Student: The target is a DUF4041 domain-containing protein from Acinetobacter, possibly just one domain of it: MTHVFNSKADLYLSRLRHDNLGELIQSLQDDFILINHYGAAFSYARIHESFLSLRLEELKFAALVLEFKENQQEQQTQMQVHMMEG

The starting design is a 91-residue minibinder: NSSSEYSKEFLSLLEKIRKLMPIATTLLKSLLASGGVGIEEVKEQLEEILKEMESVFKEIAEIGDDEEAKEIRSSIKRFWKRLKEIIKLLQ

Co-folded model of the target and the binder:
């Protein structure tokens, strides 16, 4: 069950954009609940909450890095436009 | 059953990482919200977090079950790489 959860988290990380973080967070949280529910029904290992938190924090930070990089690009474009006008 | 439990040592190290990651997120959020106020202080704090995460990563590599520990170490390594990337961008 841990492998299934990690595969989902890896997929969402690969699909991450600056505008879909909330959707991906919700999806991974829902997957965690569902996987643990079926895991309990089949007496499989339960995934610890700390593992969910780790992957959620990974997504959140990755989204902020994307946002920072986009802000830098916007600032560079504004500087170049200003220099050309001046 | 045994596949459902992580070792106490592994969980303790994982908890250390879980505490560090939101601090890095909070620092970067504050920098974005302020438009760059305190950038040198934020960079220094992110560098300390980077060092601490590297230390914990080395400890996790020594303790965990190879299969489960491998997946967690991969996640930590990806976060660590992004942290290095953002620190480089702040220079």
């Amino acid at each position: 069950m841990t492998h299934v959860f990690n595969s989902k988290a890896d997929l969402y990380l690969s699909r991450l954009r600056h505008d879909n973080l909330g959707e991906l967070i919700q999806s991974l949280q829902d997957d965690f609940i569902l996987i643990n529910h079926y895991g309990a029904a089949f007496s499989y290992a339960r995934i610890h909450e700390s593992f969910l938190s780790l992957r959620l924090e990974e997504l959140k930070f990755a989204a902020l890095v994307l946002e920072f990089k986009e802000n830098q690009q916007e600032q560079q474009t504004q500087m170049q436009v200003h220099m050309m006008e001046g | 059953n045994s596949s459902s439990e992580y070792s106490k040592e592994f969980l303790s190290l994982l908890e250390k990482i879980r505490k560090l990651m939101p601090i890095a997120t909070t620092l970067l959020k504050s920098l974005l919200a302020s438009g760059g106020v305190g950038i040198e202080e934020v960079k220094e704090q992110l560098e300390e977090i980077l060092k601490e995460m590297e230390s914990v990563f080395k400890e996790i590599a020594e303790i965990g079950d190879d299969e489960e520990a491998k997946e967690i170490r991969s996640s930590i390594k990806r976060f660590w790489k992004r942290l290095k990337e953002i620190i480089k961008l702040l220079q």

How does it sit?

Tutor: The structures here are models, so every effect on binding is a prediction, not a measurement. The binder lays helices 1 and 3 along a mostly helical site. Its M21 and I72 cover target L54, its A24, L28, F79 and L83 surround target F61, and its L32, I86, L89 and L90 meet target F68. Binder R78 forms salt bridges with target D10 and E58, and binder E85 forms one with target K69.

Student: Call the best design so far the parent. Binder L31, in helix 1, only grazes target F68. What does L31V do?

Tutor: Computed binding holds level, so the parent stays. Valine has no lasting contact with the target, while binder I86 picks up target F61 and V65. The leucine's touch probably contributes little.

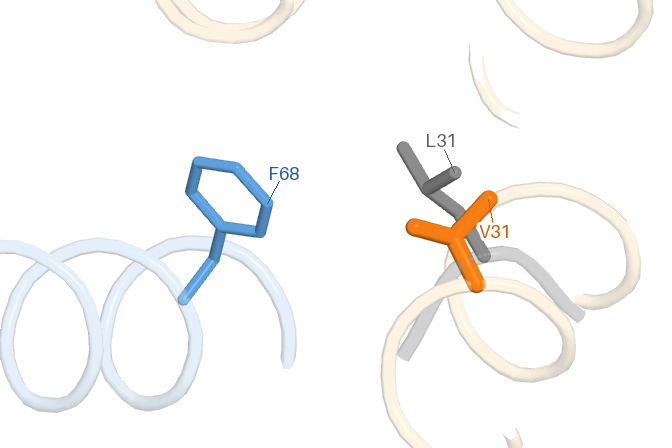
L31V beside target F68, with the old side chain gray, the new one orange and target residues blue. These views use one predicted model apiece and draw its polar contacts as dashes; a bond that most other predictions lack is treated as absent in the text.

Student: Next come L14V and L32I together, both in helix 1. L14 rests on target S50, and L32 on target E67 and F68.

Tutor: Computed binding goes up, and this mutant becomes the parent. V14 just brushes target L54, while I32 keeps the old contacts and adds target L64. Binder S75 loses target L54. Branched isoleucine may fit the greasy L64 and F68 patch better, but neither replacement can be credited alone.

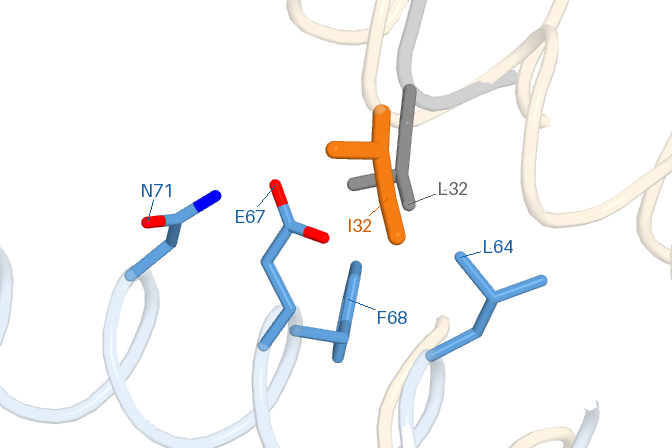
L32I with target L64, E67, F68 and N71.

Student: What about E15D with M21F? Binder E15 skims target S50, and M21 lies across target L54, E57 and E58.

Tutor: The modelled interaction is about as strong as before, and neither is kept. D15 sits clear of the target. F21 adds target F61, but binder R18 loses its hydrogen bond to target S53 and binder L28 loses target V65. Gains and losses may cancel.

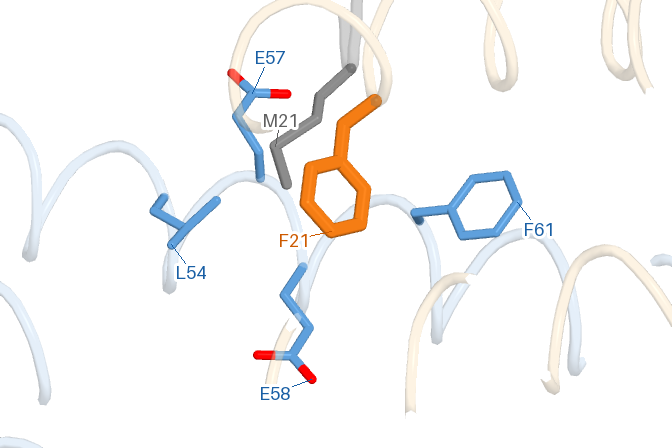
M21F with target L54, E57, E58 and F61.

Student: And E15H with I86E? E15 has that faint touch on target S50, and I86, in helix 3, leans on target F68.

Tutor: This mutant is less likely to bind, by the model, and is dropped. H15 makes no steady contact. E86 lies against target F61, A62 and V65, and binder S75 loses its hydrogen bond to target E58. Putting a carboxylate among nonpolar residues is the likelier cost, though the pair isn't separated.

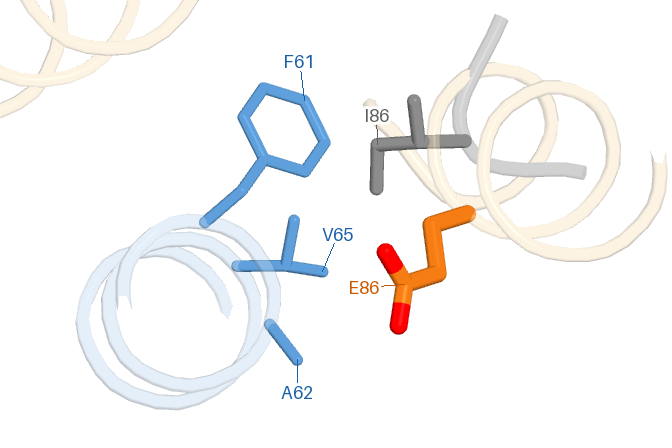
I86E with target F61, A62 and V65, the old binder laid onto the new pose.

Student: Binder K29 rests against target L64. What happens with K29G?

Tutor: Computed binding hardly moves, and lysine stays. Glycine has no side chain and only just reaches target L64, which suggests that the lysine's contact is dispensable.

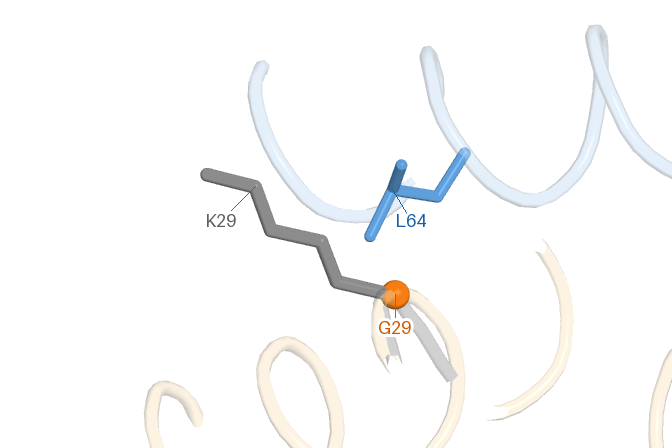
K29G beside target L64.

Student: How about E15L alone, at the binder position that skims target S50?

Tutor: The model finds it about as likely to bind, so the parent stands. Leucine finds no stable partner, and the contacts elsewhere are a mix of gains and losses. Position 15 seems to lie outside the working interface.

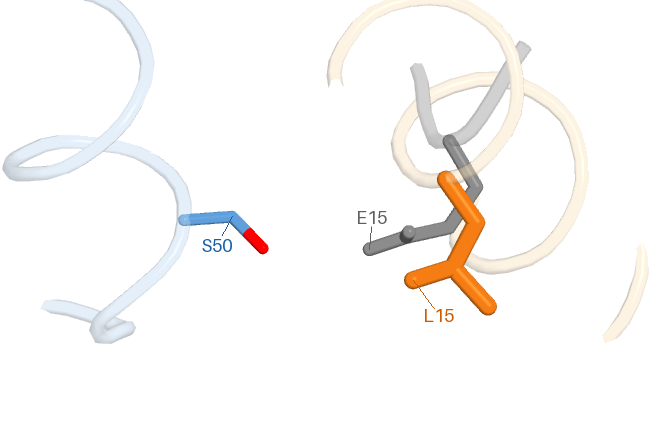
E15L near target S50.

Student: The parent's V14 brushes target L54. What does V14W give?

Tutor: No real change in computed binding, and valine remains. Tryptophan covers target S50 and L54 and hydrogen-bonds to S50. Meanwhile, binder R18 and E68 lose hydrogen bonds to target S53 and T2. There appears to be room for a large ring, without a net benefit.

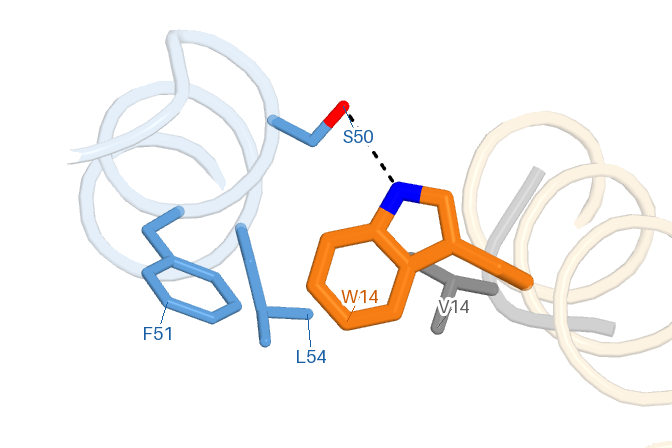
V14W with target S50, F51 and L54.

Student: Binder S3, in the opening loop, makes a glancing contact with target A45. What about S3D?

Tutor: The modelled interaction is essentially unchanged, and serine stays. Aspartate doesn't settle against the target, so its charge probably has nothing to act on.

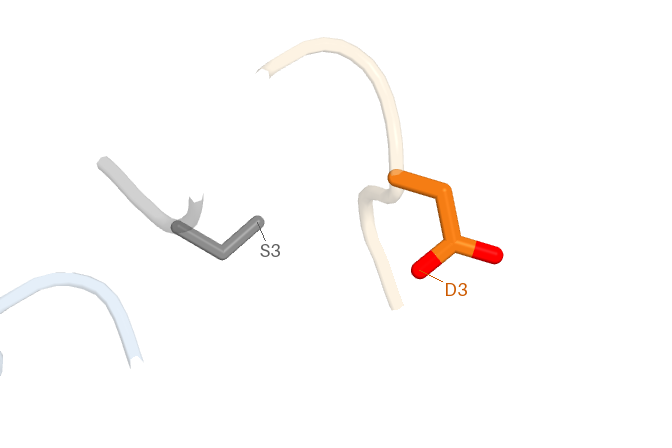
S3D with the old binder laid onto the new pose and no target residue near enough to draw.

Student: Now S3I with I86V, replacing the binder's light touch on target A45 and its contact with target F68.

Tutor: Computed binding stays where it was, and neither is carried forward. I3 stays off the target, and V86 rests on target V65. That a smaller nonpolar residue is tolerated at 86 fits the idea that charge was the trouble with glutamate.

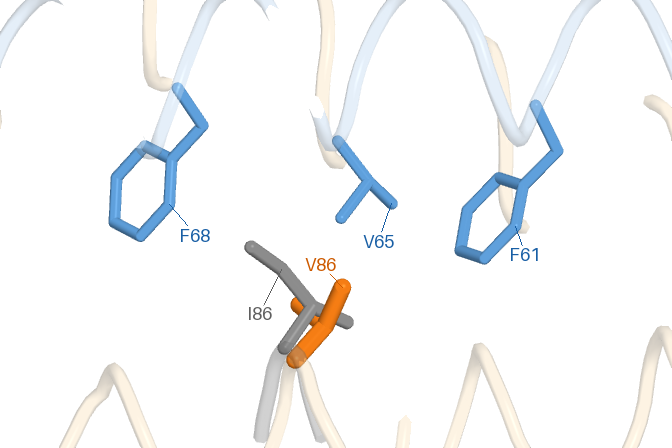
I86V with target F61, V65 and F68.

Student: Binder S4, in the same loop, grazes target A45 and R46. What does S4E do?

Tutor: It is no more or less likely to bind, by the model, so it is set aside. Glutamate lies against target R46 without forming a salt bridge. Opposite charges on exposed loops often gain little, since water competes for both.

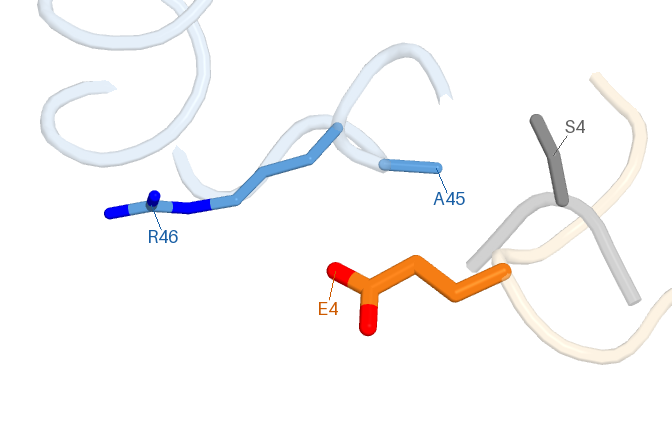
S4E with target A45 and R46.

Student: What of K29F with S75N? Binder K29 touches target L64, and S75, in helix 3, hydrogen-bonds to target E58.

Tutor: The modelled interaction keeps about the same strength, and the parent continues. F29 still meets target L64. N75 hydrogen-bonds to target N6 instead and lies against target R55, so one polar contact may be standing in for another.

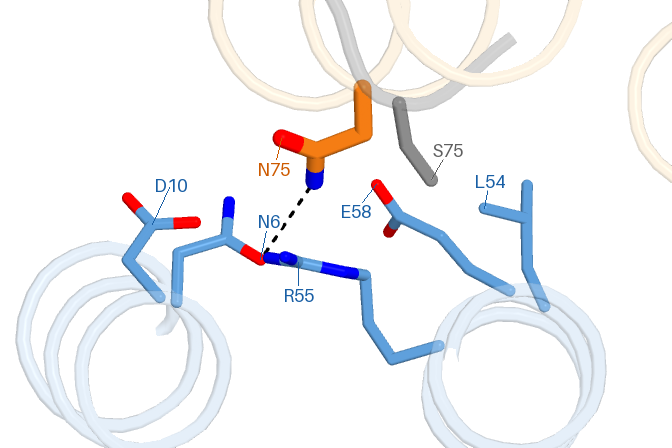
S75N with target N6, D10, L54, R55 and E58.

Student: Binder R18, in helix 1, lies along target S50 and S53 and hydrogen-bonds to S53. What happens with R18Y?

Tutor: Computed binding goes down, so arginine stays. Tyrosine still touches both serines and adds target L54, but the hydrogen bond is gone. Other mutants lose that bond at no net cost, so it can't be the whole explanation. Arginine's flexibility and positive charge may suit this polar edge near target E57.

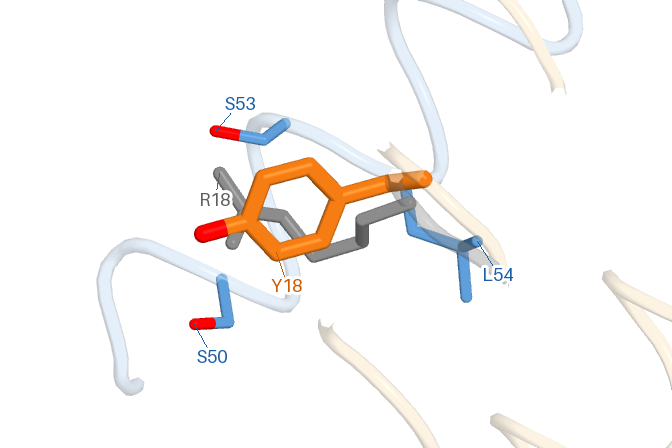
R18Y with target S50, S53 and L54.

Student: Next is V14I with F79K. Binder V14 brushes target L54, and F79, in helix 3, presses on target F61.

Tutor: This mutant is far less likely to bind, by the model, and is discarded. No reliable pose emerges, so there are no new contacts to read. Position 14 accommodates leucine, valine and tryptophan, which makes F79K the suspect, though it isn't isolated. It would trade an aromatic contact for a charge in the hydrophobic middle of the interface.

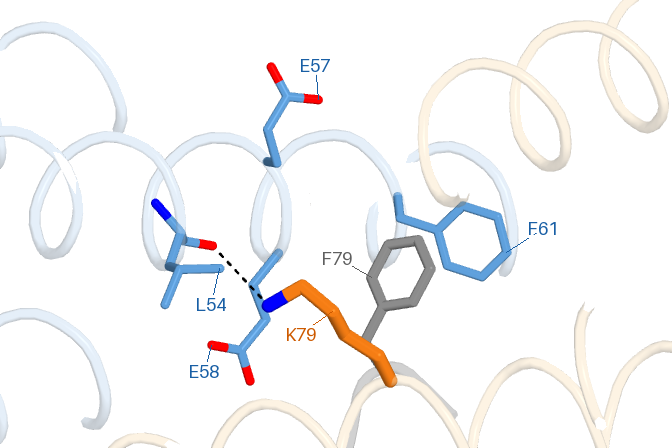
F79K with target L54, E57, E58 and F61.

Student: And L28V with K29E? Binder L28 touches target F61, L64 and V65, and K29 touches L64.

Tutor: Computed binding is much the same, and both are left behind. V28 holds target F61 and L64 but loses V65, which binder I86 picks up, perhaps compensating. E29 still meets target L64, so charge seems to matter little there.

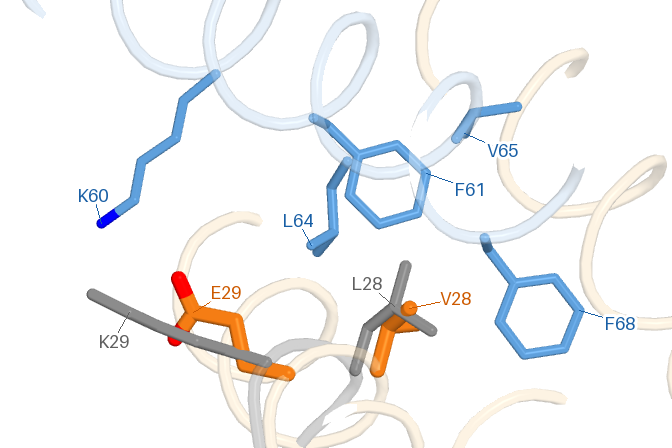
L28V and K29E with target K60, F61, L64, V65 and F68.

Student: What does S4N do to the binder loop's light contact with target A45 and R46?

Tutor: The modelled interaction is neither stronger nor weaker, and serine remains. Asparagine has no persistent partner, again suggesting that this end of the loop contributes little.

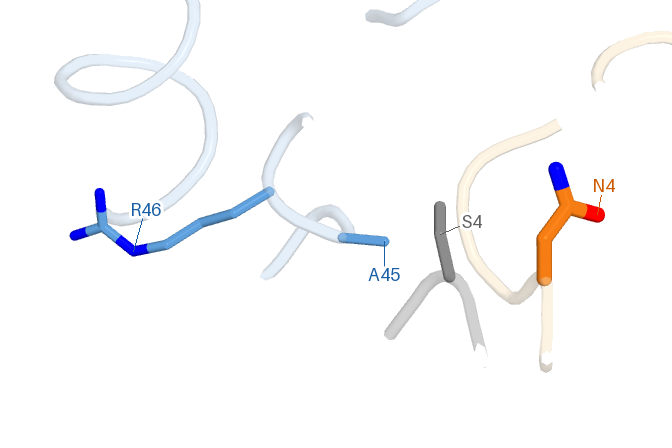
S4N near target A45 and R46.

Student: The binder's own E67, in helix 3, just reaches target H3. What about E67D?

Tutor: Computed binding is steady, so the parent is unchanged. The shorter aspartate lets go of target H3, a contact that was probably too marginal to count.

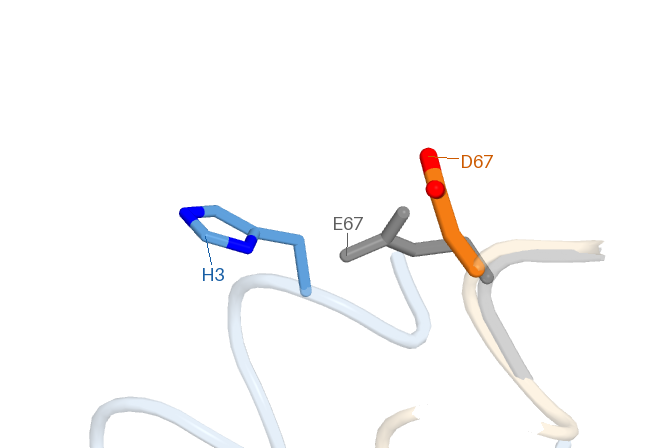
Binder replacement E67D near target H3.

Student: Binder P22, in helix 1, sits against target E57. What happens with P22N?

Tutor: The modelled interaction gets stronger, and this mutant is the new parent. Asparagine keeps the contact and adds a hydrogen bond to target E57, which proline cannot donate. Removing a proline may also relax the helix. Binder L11 gains target H48, and V14 settles onto target S50 and L54, although binder R18 loses its bond to target S53, and L28 and I32 lose target V65 and E67 respectively.

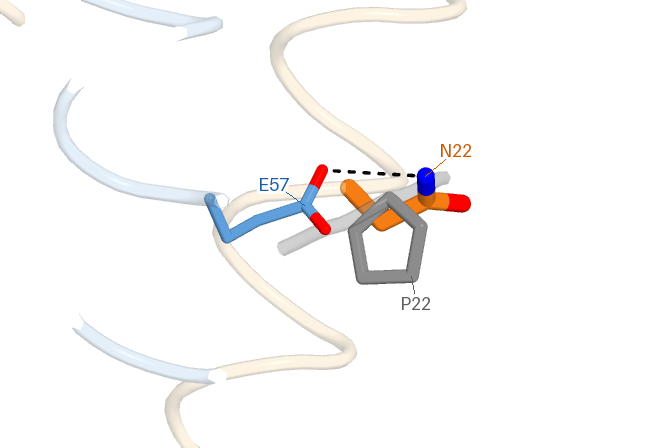
P22N with target E57.

Student: On that parent, what about K29A with E71K? Binder K29 touches target L64. E71, in helix 3, rests on target N6, near the similarly charged target D10.

Tutor: Computed binding goes down, and the parent is kept. A29 and K71 hold the same partners, but binder Y6 loses target H48, and V14 slips off target S50 and L54. Position 29 has tolerated varied residues, so E71K is the likelier cause, even though it removes an apparent repulsion. Nearby target R55 might disfavor lysine, but the contacts don't settle it.

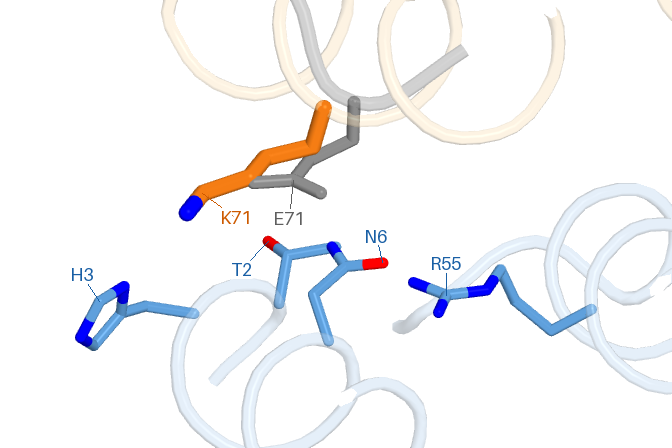
E71K with target T2, H3, N6 and R55.

Student: Which design comes out best overall?

Tutor: The one carrying L14V, P22N and L32I: NSSSEYSKEFLSLVEKIRKLMNIATTLLKSLIASGGVGIEEVKEQLEEILKEMESVFKEIAEIGDDEEAKEIRSSIKRFWKRLKEIIKLLQ

It is more likely to bind than the start, by the model, and its interface is confidently predicted. Binder N22 hydrogen-bonds to target E57, and binder R18 forms a salt bridge with that same glutamate.

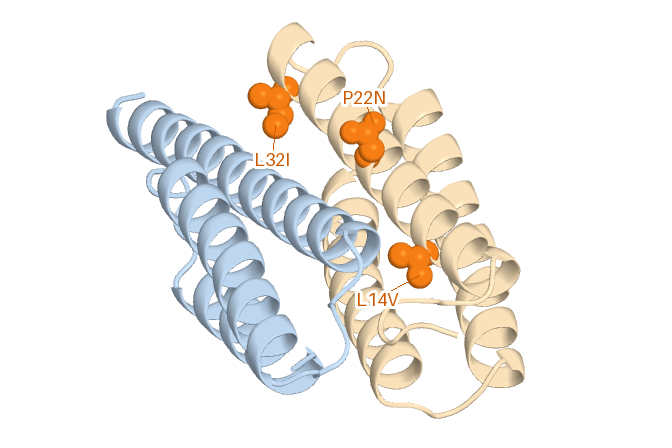
The final complex, with the target pale blue, the binder pale orange and the side chains that differ from the start as orange spheres.

Student: So what does this target want from a binder?

Tutor: The predictions favor nonpolar cover along target F51, L54, F61, L64, V65 and F68. Binder V14, M21 and I72 supply it around target L54, L28 and aromatic F79 around target F61, and I32, I86, L89 and L90 around target F68. Modest size changes at 21, 28 and 86 appear tolerated.

Beside that strip, they favor polar partners: arginine at binder 18 and a hydrogen-bond donor at 22 for target E57. The best design also keeps S75 and R78 for target E58, and E85 for target K69, though their separate worth is untested. Binder positions 3, 4, 15, 29, 31 and 67 seem to offer little.

The predictions argue against tyrosine at 18 and proline at 22. They also warn against charge at 79 or 86 and lysine at 71, though those warnings are inferred from paired replacements.